# Minibinder design against holo-[acyl-carrier-protein] synthase

The target is bacterial holo-[acyl-carrier-protein] synthase.

Target sequence: MIIGTGIDLVDIPRFERTLERTPRLLQRLFAPSERTLRLASLAARYAAKEALIKALGGSDGVHWTEIEIASEPSGRPVFVLSGSTAAVVAERGITSLHLSMSHDAGLATAFVVAEGAPL

Starting binder sequence: DLEEEKNILEDLKKAFEESGEDPEAVKKTEEILKLVEEGFEKHKDKIFELFKEIAKKVKNPSNKKLLQLAFLMVNDDDAPPEVEDYFLFN

In silico complex, binder last:
């Protein structure tokens, strides 16, 4: 059963410029392990994190740095959640998260589907 | 710290001017700048309300995204979840 969906688009050049001028946003939005990635990769991850929060229906108990994206051997992106964010996902009866990401023409996009049985 | 908060608010103001957004959005962004310089904790409820008022006026989607980033930078974890959710869905 689909619990929620989320989609997001990020202007990559504008996001890159914003992070260059406001470095503390890097710490606000990304886990330490993510902070060395290329800025375009960070834009795609920001889109993915925002799409997840939209799929959850809100930000209560959700923290940006607790949302990480890893790659399966195939290159397929997957969420790795921790802390109170992982708890919120479980409390909503979500058993599967699906993530698709793409970038082209200076835009990064992400689409998220949350599946499970609402409690 | 304060300098970075001022930088993103000034970038936001410039983006509004360049895009031809409602002059009230520029004016309210300037008000936020002054209140942040005086002290966020003293003015946080008014700062929250000014951000929401700006969000209602901003039309350009790229500017809405920059407004959301400025909100996250200035307010950090202090905003109530319903205020943060406003920027996610509006």
């Amino acid at each position: 059963m689909i619990i929620g969906t989320g989609i997001d688009l990020v202007d990559i050049p504008r996001f890159e410029r914003t992070l260059e001028r406001t470095p503390r946003l890097l710490q606000r939005l990304f886990a330490p392990s993510e902070r060395t990635l290329r800025l375009a990769s960070l834009a795609a991850r920001y889109a993915a994190k925002e799409a997840l929060i939209k799929a959850l229906g809100g930000s209560d108990g959700v923290h940006w740095t607790e949302i990480e994206i890893a790659s399966e051997p195939s290159g397929r992106p997957v969420f790795v959640l921790s802390g109170s964010t992982a708890a919120v996902v479980a409390e909503r009866g979500i058993t599967s998260l699906h993530l698709s990401m793409s970038h082209d023409a200076g835009l990064a996009t992400a689409f998220v589907v949350a599946e499970g049985a609402p409690l | 710290d304060l300098e970075e908060e001022k930088n993103i608010l000034e970038d936001l103001k410039k983006a509004f001017e360049e895009s031809g957004e409602d002059p009230e959005a520029v004016k309210k962004t300037e008000e936020i700048l002054k209140l942040v310089e005086e002290g966020f904790e003293k003015h946080k409820d008014k700062i929250f309300e000014l951000f929401k008022e700006i969000a209602k006026k901003v039309k350009n989607p790229s500017n809405k995204k920059l407004l959301q980033l400025a909100f996250l930078m200035v307010n950090d974890d202090d905003a109530p979840p319903e205020v943060e959710d406003y920027f996610l869905f509006n």

All structures and binding outcomes here are computational predictions, not measurements.

## 1. D1E, E5L

D1E and E5L in the binder produce about the same predicted binding as the parent (the best design so far, here the starting sequence). In helix 1, L5 gives up the salt bridge to target R24, while E1 at the N-terminus forms one in place of a backbone hydrogen bond. One charge pair may simply replace the other. Neither mutation is kept.

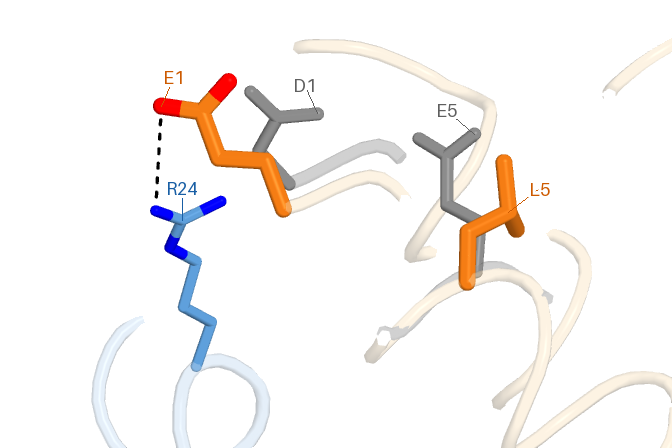
D1E and E5L beside target R24, with old side chains in gray, new ones in orange and target residues in blue. These views use one predicted model apiece and draw its polar contacts as dashes; only those that persist from model to model count as bonds in the text.

## 2. I8N, D11Y

For I8N with D11Y, the predicted call is reduced binding. On helix 1, position 8 trades nonpolar contact with target T18 for a hydrogen bond to T22. Y11 hydrogen-bonds to target R17 and still lies against R21, but cannot pair with its charge. The new bonds apparently do not repay these losses, and the parent stays.

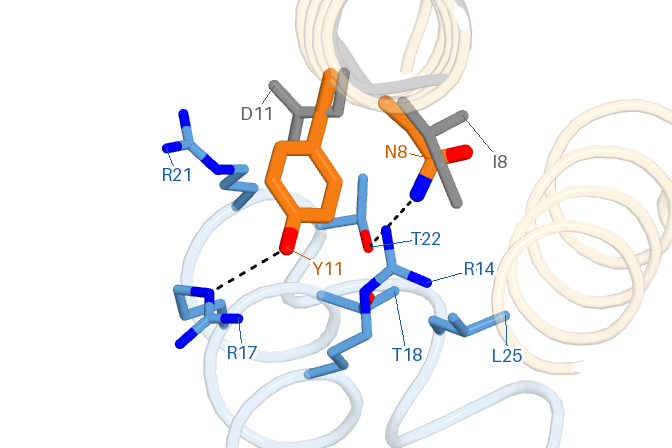
I8N and D11Y with target R17, T18, R21 and T22.

## 3. K65Y, L66T, L69V

This design carries K65Y, L66T and L69V in helix 4 and is predicted to underperform the parent in binding. Y65 lies against target R14 and Y46, without the lysine's salt bridges to D8 and E50. T66 lets go of target R14, and V69 shifts from target F15 and Y46 to T18 and L25. Any of these could be costly, and all are dropped.

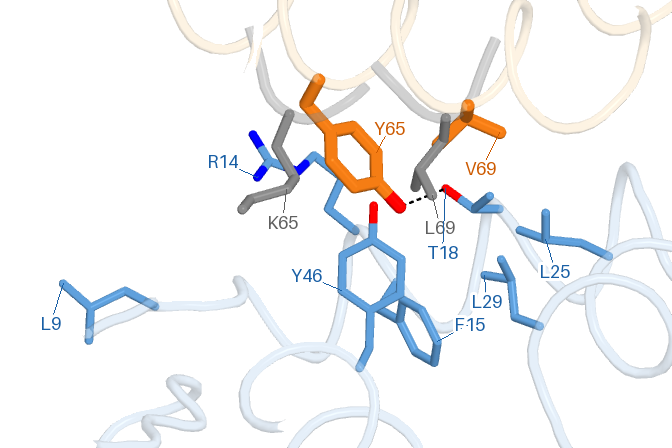
K65Y and L69V with target R14, F15, T18, L25 and Y46.

## 4. P81D, E84I

P81D and E84I probably leave the binder holding the target less tightly, according to the model. In helix 5, D81 puts a negative charge next to target D60, so repulsion is a plausible cause. Position 84 only grazes target S59 with either side chain. The parent is retained.

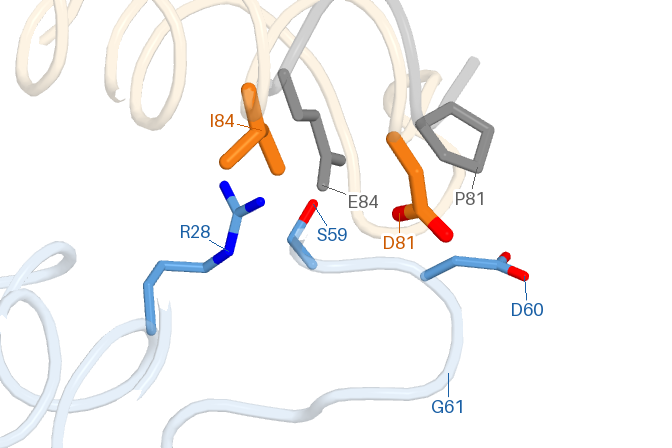
P81D and E84I near target S59, D60 and G61.

## 5. L69V, F89S

The model output for L69V with F89S is impaired binding. The shorter V69 still meets target Y46 and picks up L25, but no longer reaches F15. Near the binder's C-terminus, S89 hydrogen-bonds to target K54, whereas the phenyl ring covers K54 and G57. Lost hydrophobic contact at either site may be responsible. Neither mutation goes forward.

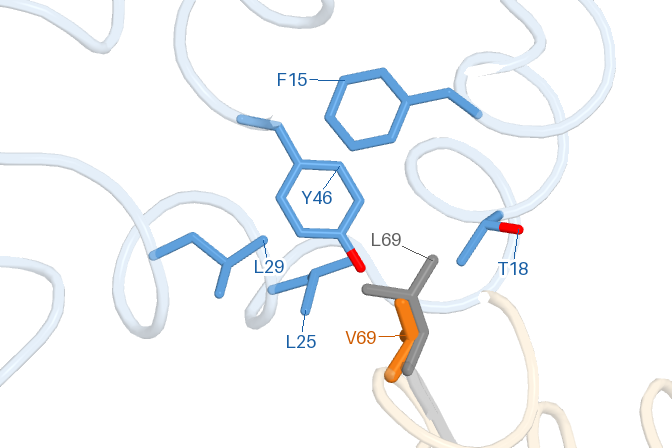
L69V among target F15, L25, L29 and Y46.

## 6. M73L, P80F

Compared with the parent, M73L and P80F produce tighter predicted binding. L73 in helix 4 sits against the same target residues as the methionine: T22, R24 and L25. Position 80 in helix 5 has no stable target contact before or after, so direct contacts do not explain the gain. Elsewhere, binder D78 gains a hydrogen bond to target H63. This design becomes the parent.

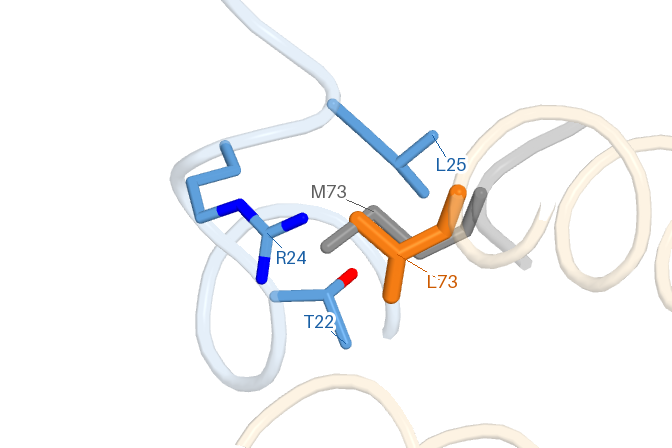
M73L with target T22, R24 and L25.

## 7. E5D, L72M, V83L

With E5D, L72M and V83L, the prediction is greatly reduced binding. D5 keeps the salt bridge to target R24, and position 83 stays off the interface. M72 in helix 4 retains target L29 and W64 but loses the leucine's packing against L25 and R28, which suggests that branched leucine fills this site better. The set is discarded.

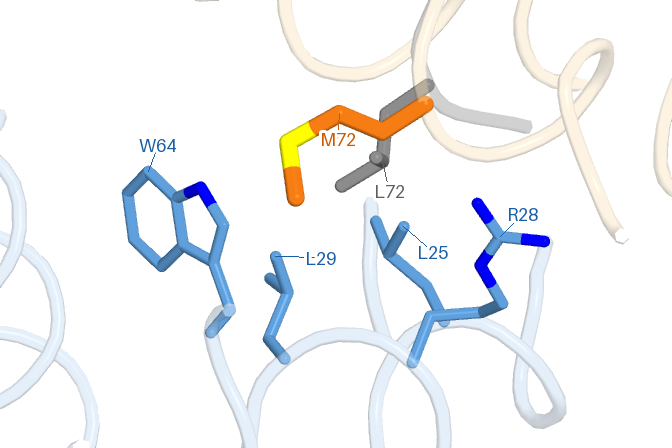
L72M with target L25, R28, L29 and W64.

## 8. N75F, P81S, E84S

The binder carrying N75F, P81S and E84S outperforms the parent in predicted binding. Loop residue F75 loses a backbone hydrogen bond to target R28, while binder L73 gains one. S81 stays against target D60, and S84 only brushes target G58 and S59. The benefit may be indirect, since binder D77 now engages target H63. All three mutations are carried forward.

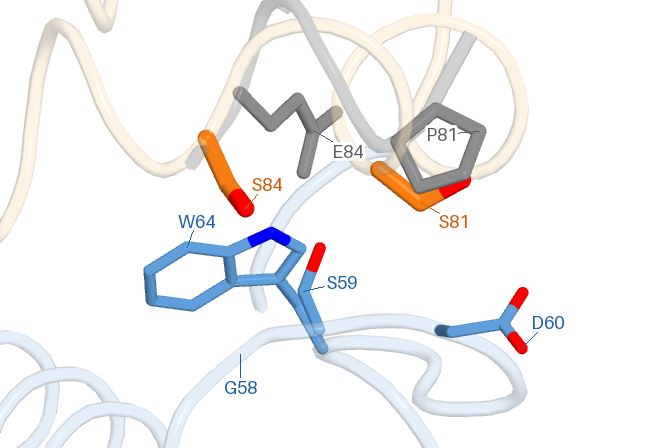
P81S and E84S near target G58, S59, D60 and W64.

## 9. K65F, Q68F

K65F and Q68F are expected to leave the binder attached far less tightly. In helix 4, F65 rests on target F15 and Y46, and F68 on target W64. Gone are the lysine's salt bridges to target D8 and E50 and the glutamine's hydrogen bonds to target Y46 and E50. As in design 3, removing the partner of these acidic residues probably hurts. The parent stands.

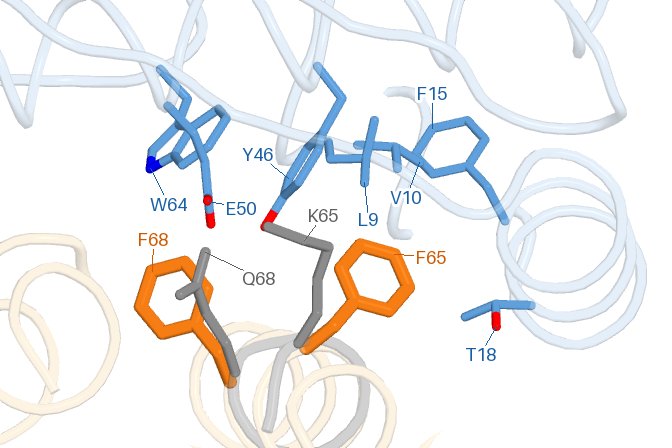
K65F and Q68F with target F15, Y46, E50 and W64.

## 10. D77L, S81Y

For D77L with S81Y, the model returns impaired binding. D77 in helix 5 hydrogen-bonds to target H63 and the backbone of W64. Leucine's side chain cannot do this, and it merely skims target R28. Y81 trades contact with target D60 for a backbone hydrogen bond to S59, which seemingly does not compensate. Both mutations are dropped.

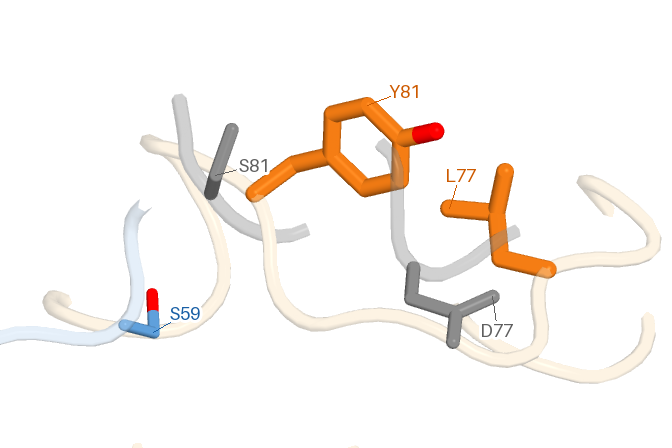
D77L and S81Y with target S59, the old binder overlaid on the new pose.

## 11. K14E, Q68M

K14E and Q68M in the binder produce tighter modelled binding than the parent. M68 exchanges hydrogen bonds to target Y46 and E50 for packing against Y46, E50 and W64. A flexible, nonpolar chain plausibly suits the space between these aromatic rings. E14 in helix 1 makes no lasting contact, though its charge could complement the target's arginines, so the credit cannot be assigned. This design is the new parent.

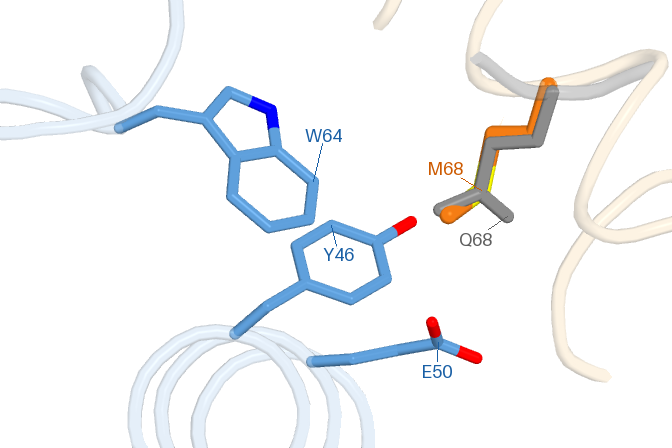
Q68M with target Y46, E50 and W64.

## 12. D77S, F89T

The predicted call on D77S with F89T is sharply reduced binding. S77 loses the salt bridge to target R28 and the hydrogen bonds to H63 and the W64 backbone. T89 comes away from target K54 and G57. The small polar replacements appear to release anchors at both ends of helix 5, and neither is kept.

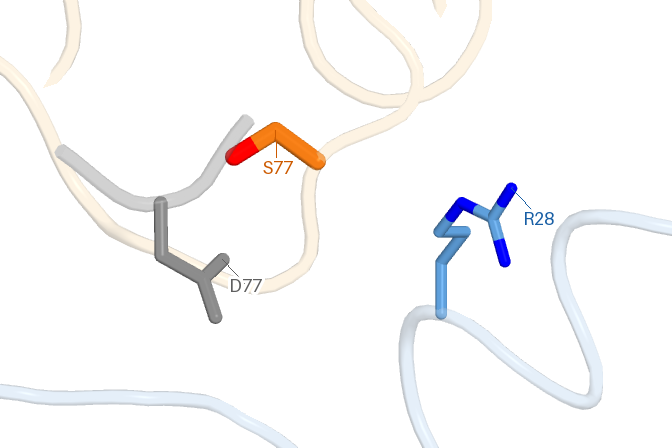
D77S with target R28, the old binder overlaid on the new pose.

## 13. E5D, V74M, S81A

Carrying E5D, V74M and S81A, this design roughly matches the parent in predicted binding. D5 preserves the salt bridge to target R24, position 74 stays off the interface, and A81 touches target S59 and D60 as lightly as serine does. The tolerance of E5D here suggests that L72M or V83L drives the loss in design 7. The parent is unchanged.

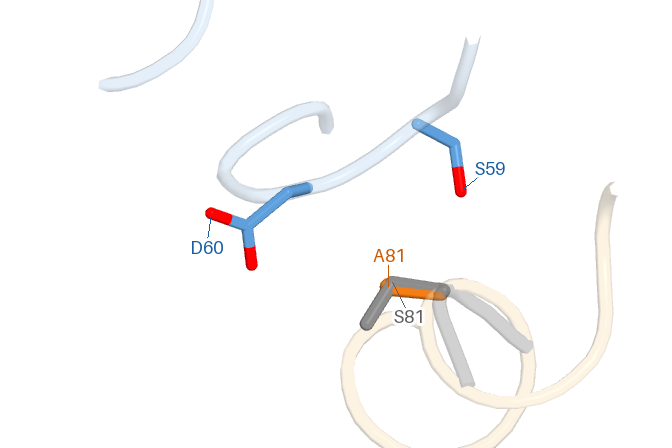
S81A beside target S59 and D60.

## 14. N63Q, F89D

N63Q and F89D likely loosen the binder's hold, by the model's estimate. In helix 4, Q63 loses the hydrogen bond to target R14 despite keeping an amide. D89 gives up the ring's contact with target K54 and G57 and forms no salt bridge to that lysine. This spot seems to favor nonpolar surface over an opposite charge. Both mutations are set aside.

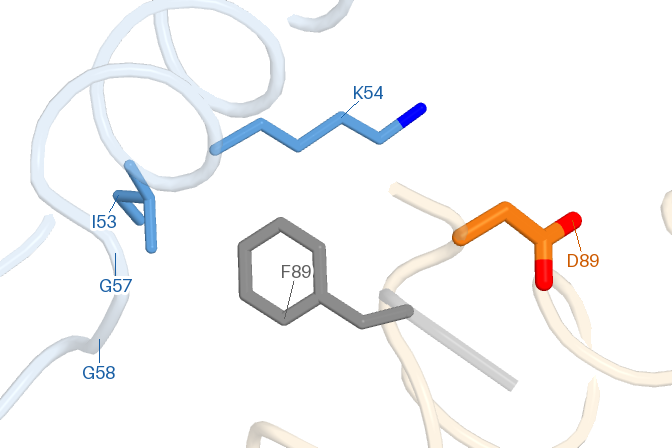
F89D with target I53, K54, G57 and G58.

## 15. L73V, S81Q

The computed result for L73V with S81Q is impaired binding. V73 still meets target T22 and L25, but a backbone hydrogen bond replaces its packing on R24. Q81 bonds to the target backbone at G61 and V62, while binder D77 loses its salt bridge to target R28. Either mutation might shift how the binder sits. The parent stays.

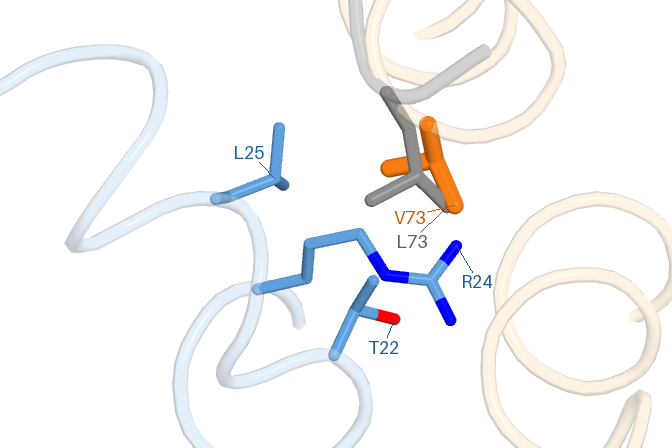
L73V with target T22, R24 and L25.

## 16. L69D, S81R, F89S

Relative to the parent, L69D, S81R and F89S produce much looser predicted binding. D69 hydrogen-bonds to target Y46 but leaves F15 and brings a charge against nonpolar L25, probably at a high cost in lost hydration. R81 touches target D60 without forming a salt bridge, and S89 has no stable contact. None is carried forward.

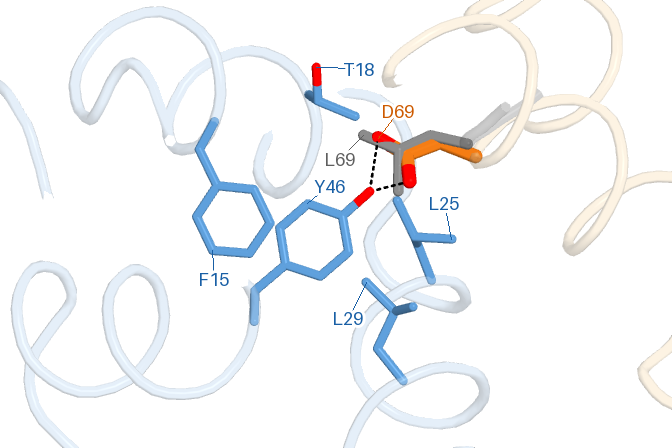
L69D among target F15, L25, L29 and Y46.

## 17. L69F, S81H

For L69F with S81H, the prediction is reduced binding. F69 adds target L25 and L29 to its contacts with F15 and Y46, and H81 bonds to the target backbone at S59 and V62. However, binder M68 parts from target E50 and W64, and binder L72 stops packing against target R28. The extra bulk may lift neighboring side chains away. The parent is retained.

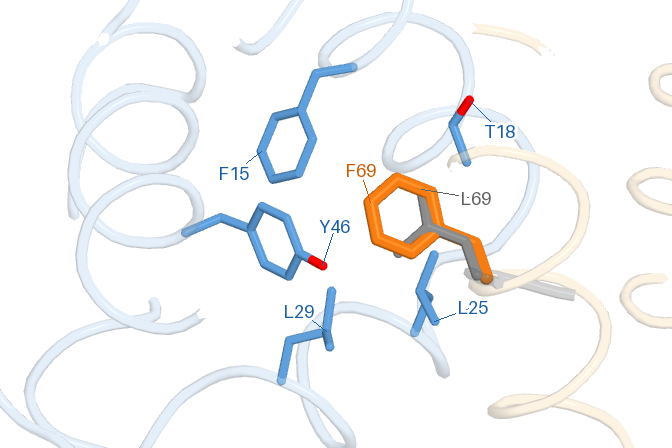
L69F among target F15, L25, L29 and Y46.

## 18. N7E, K65R, F75G

This design carries N7E, K65R and F75G and falls far short of the parent in predicted binding. E7 in helix 1 swaps a hydrogen bond to target R21 for a salt bridge, R65 still pairs with target D8 and E50, and G75 keeps the parent's backbone bond to target R28. These contacts do not explain the drop. Arginine's bulk or glycine's flexibility may disturb helix 4, where M68 loses target E50 and L72 loses target W64. The set is discarded.

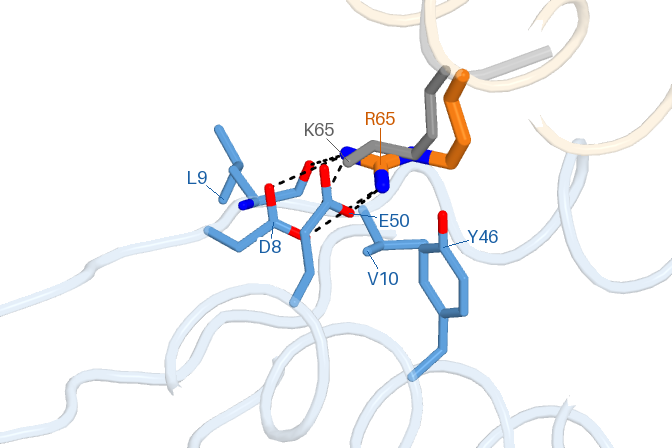
K65R with target D8, L9, V10, Y46 and E50.

## 19. E4G, D77W, S81N

E4G, D77W and S81N are predicted to leave the binder holding the target far less tightly. G4 in helix 1 has no side chain to lie along target T22, P23 and R24 or to pair with that arginine. W77 forfeits the polar bonds to target R28, H63 and W64, while N81 remains marginal. Removing the acidic side chains is the likeliest cause, and the parent stands.

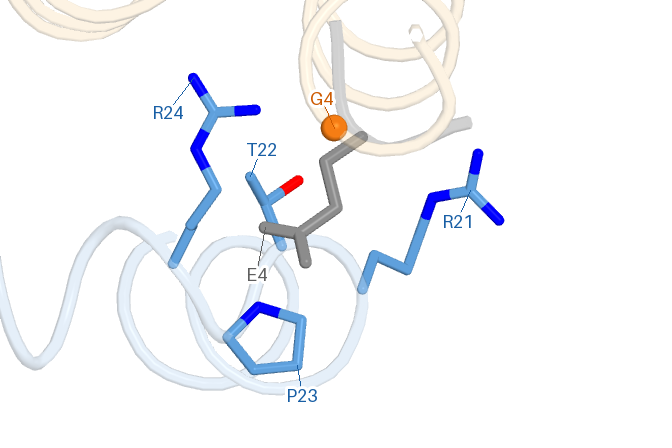
E4G with target R21, T22, P23 and R24.

## Final design

The best overall is design 11, which carries K14E, Q68M, M73L, N75F, P80F, P81S and E84S. Its predicted binding is far better than that of the starting binder, and its interface is modelled with confidence.

Final binder sequence: DLEEEKNILEDLKEAFEESGEDPEAVKKTEEILKLVEEGFEKHKDKIFELFKEIAKKVKNPSNKKLLMLAFLLVFDDDAFSEVSDYFLFN

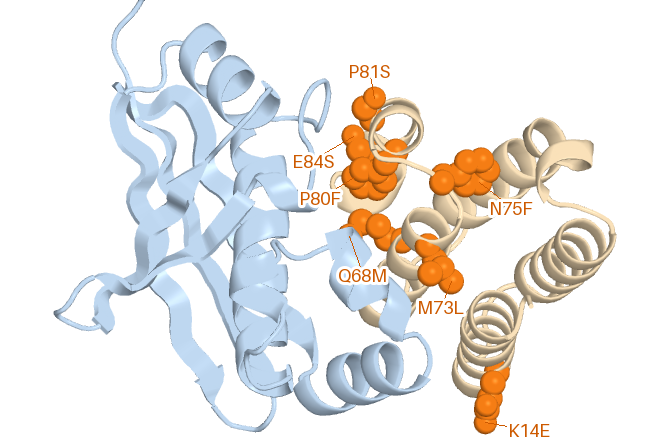
The whole final complex, with the target in pale blue, the binder in pale orange and side chains that differ from the start as orange spheres.

## What this target wants from a binder

Every design changes several residues, so preferences at single positions are inferences.

The predictions favor a hydrophobic face of medium-sized side chains on helix 4. M68 lies against target Y46 and W64, L69 against target F15 and Y46, L72 against target R28 and W64, and L73 against target T22, R24 and L25. Farther along, binder F80, L88 and F89 cover target S59 and W64, I53, and K54 and G57, respectively.

Around this face, they favor matched charges: K65 for target D8 and E50, D77 for target R28 and nearby H63, and acidic helix 1 residues, notably E4 and D11, for target R24 and R21. Binder N63 adds a hydrogen bond to target R14. Position 81 does well with small serine or alanine.

The predictions argue against replacing the binder's K65 or D77, putting a small polar residue at 89, or making position 69 smaller, bulkier or charged. They also caution against adding contacts at the expense of neighboring packing and salt bridges.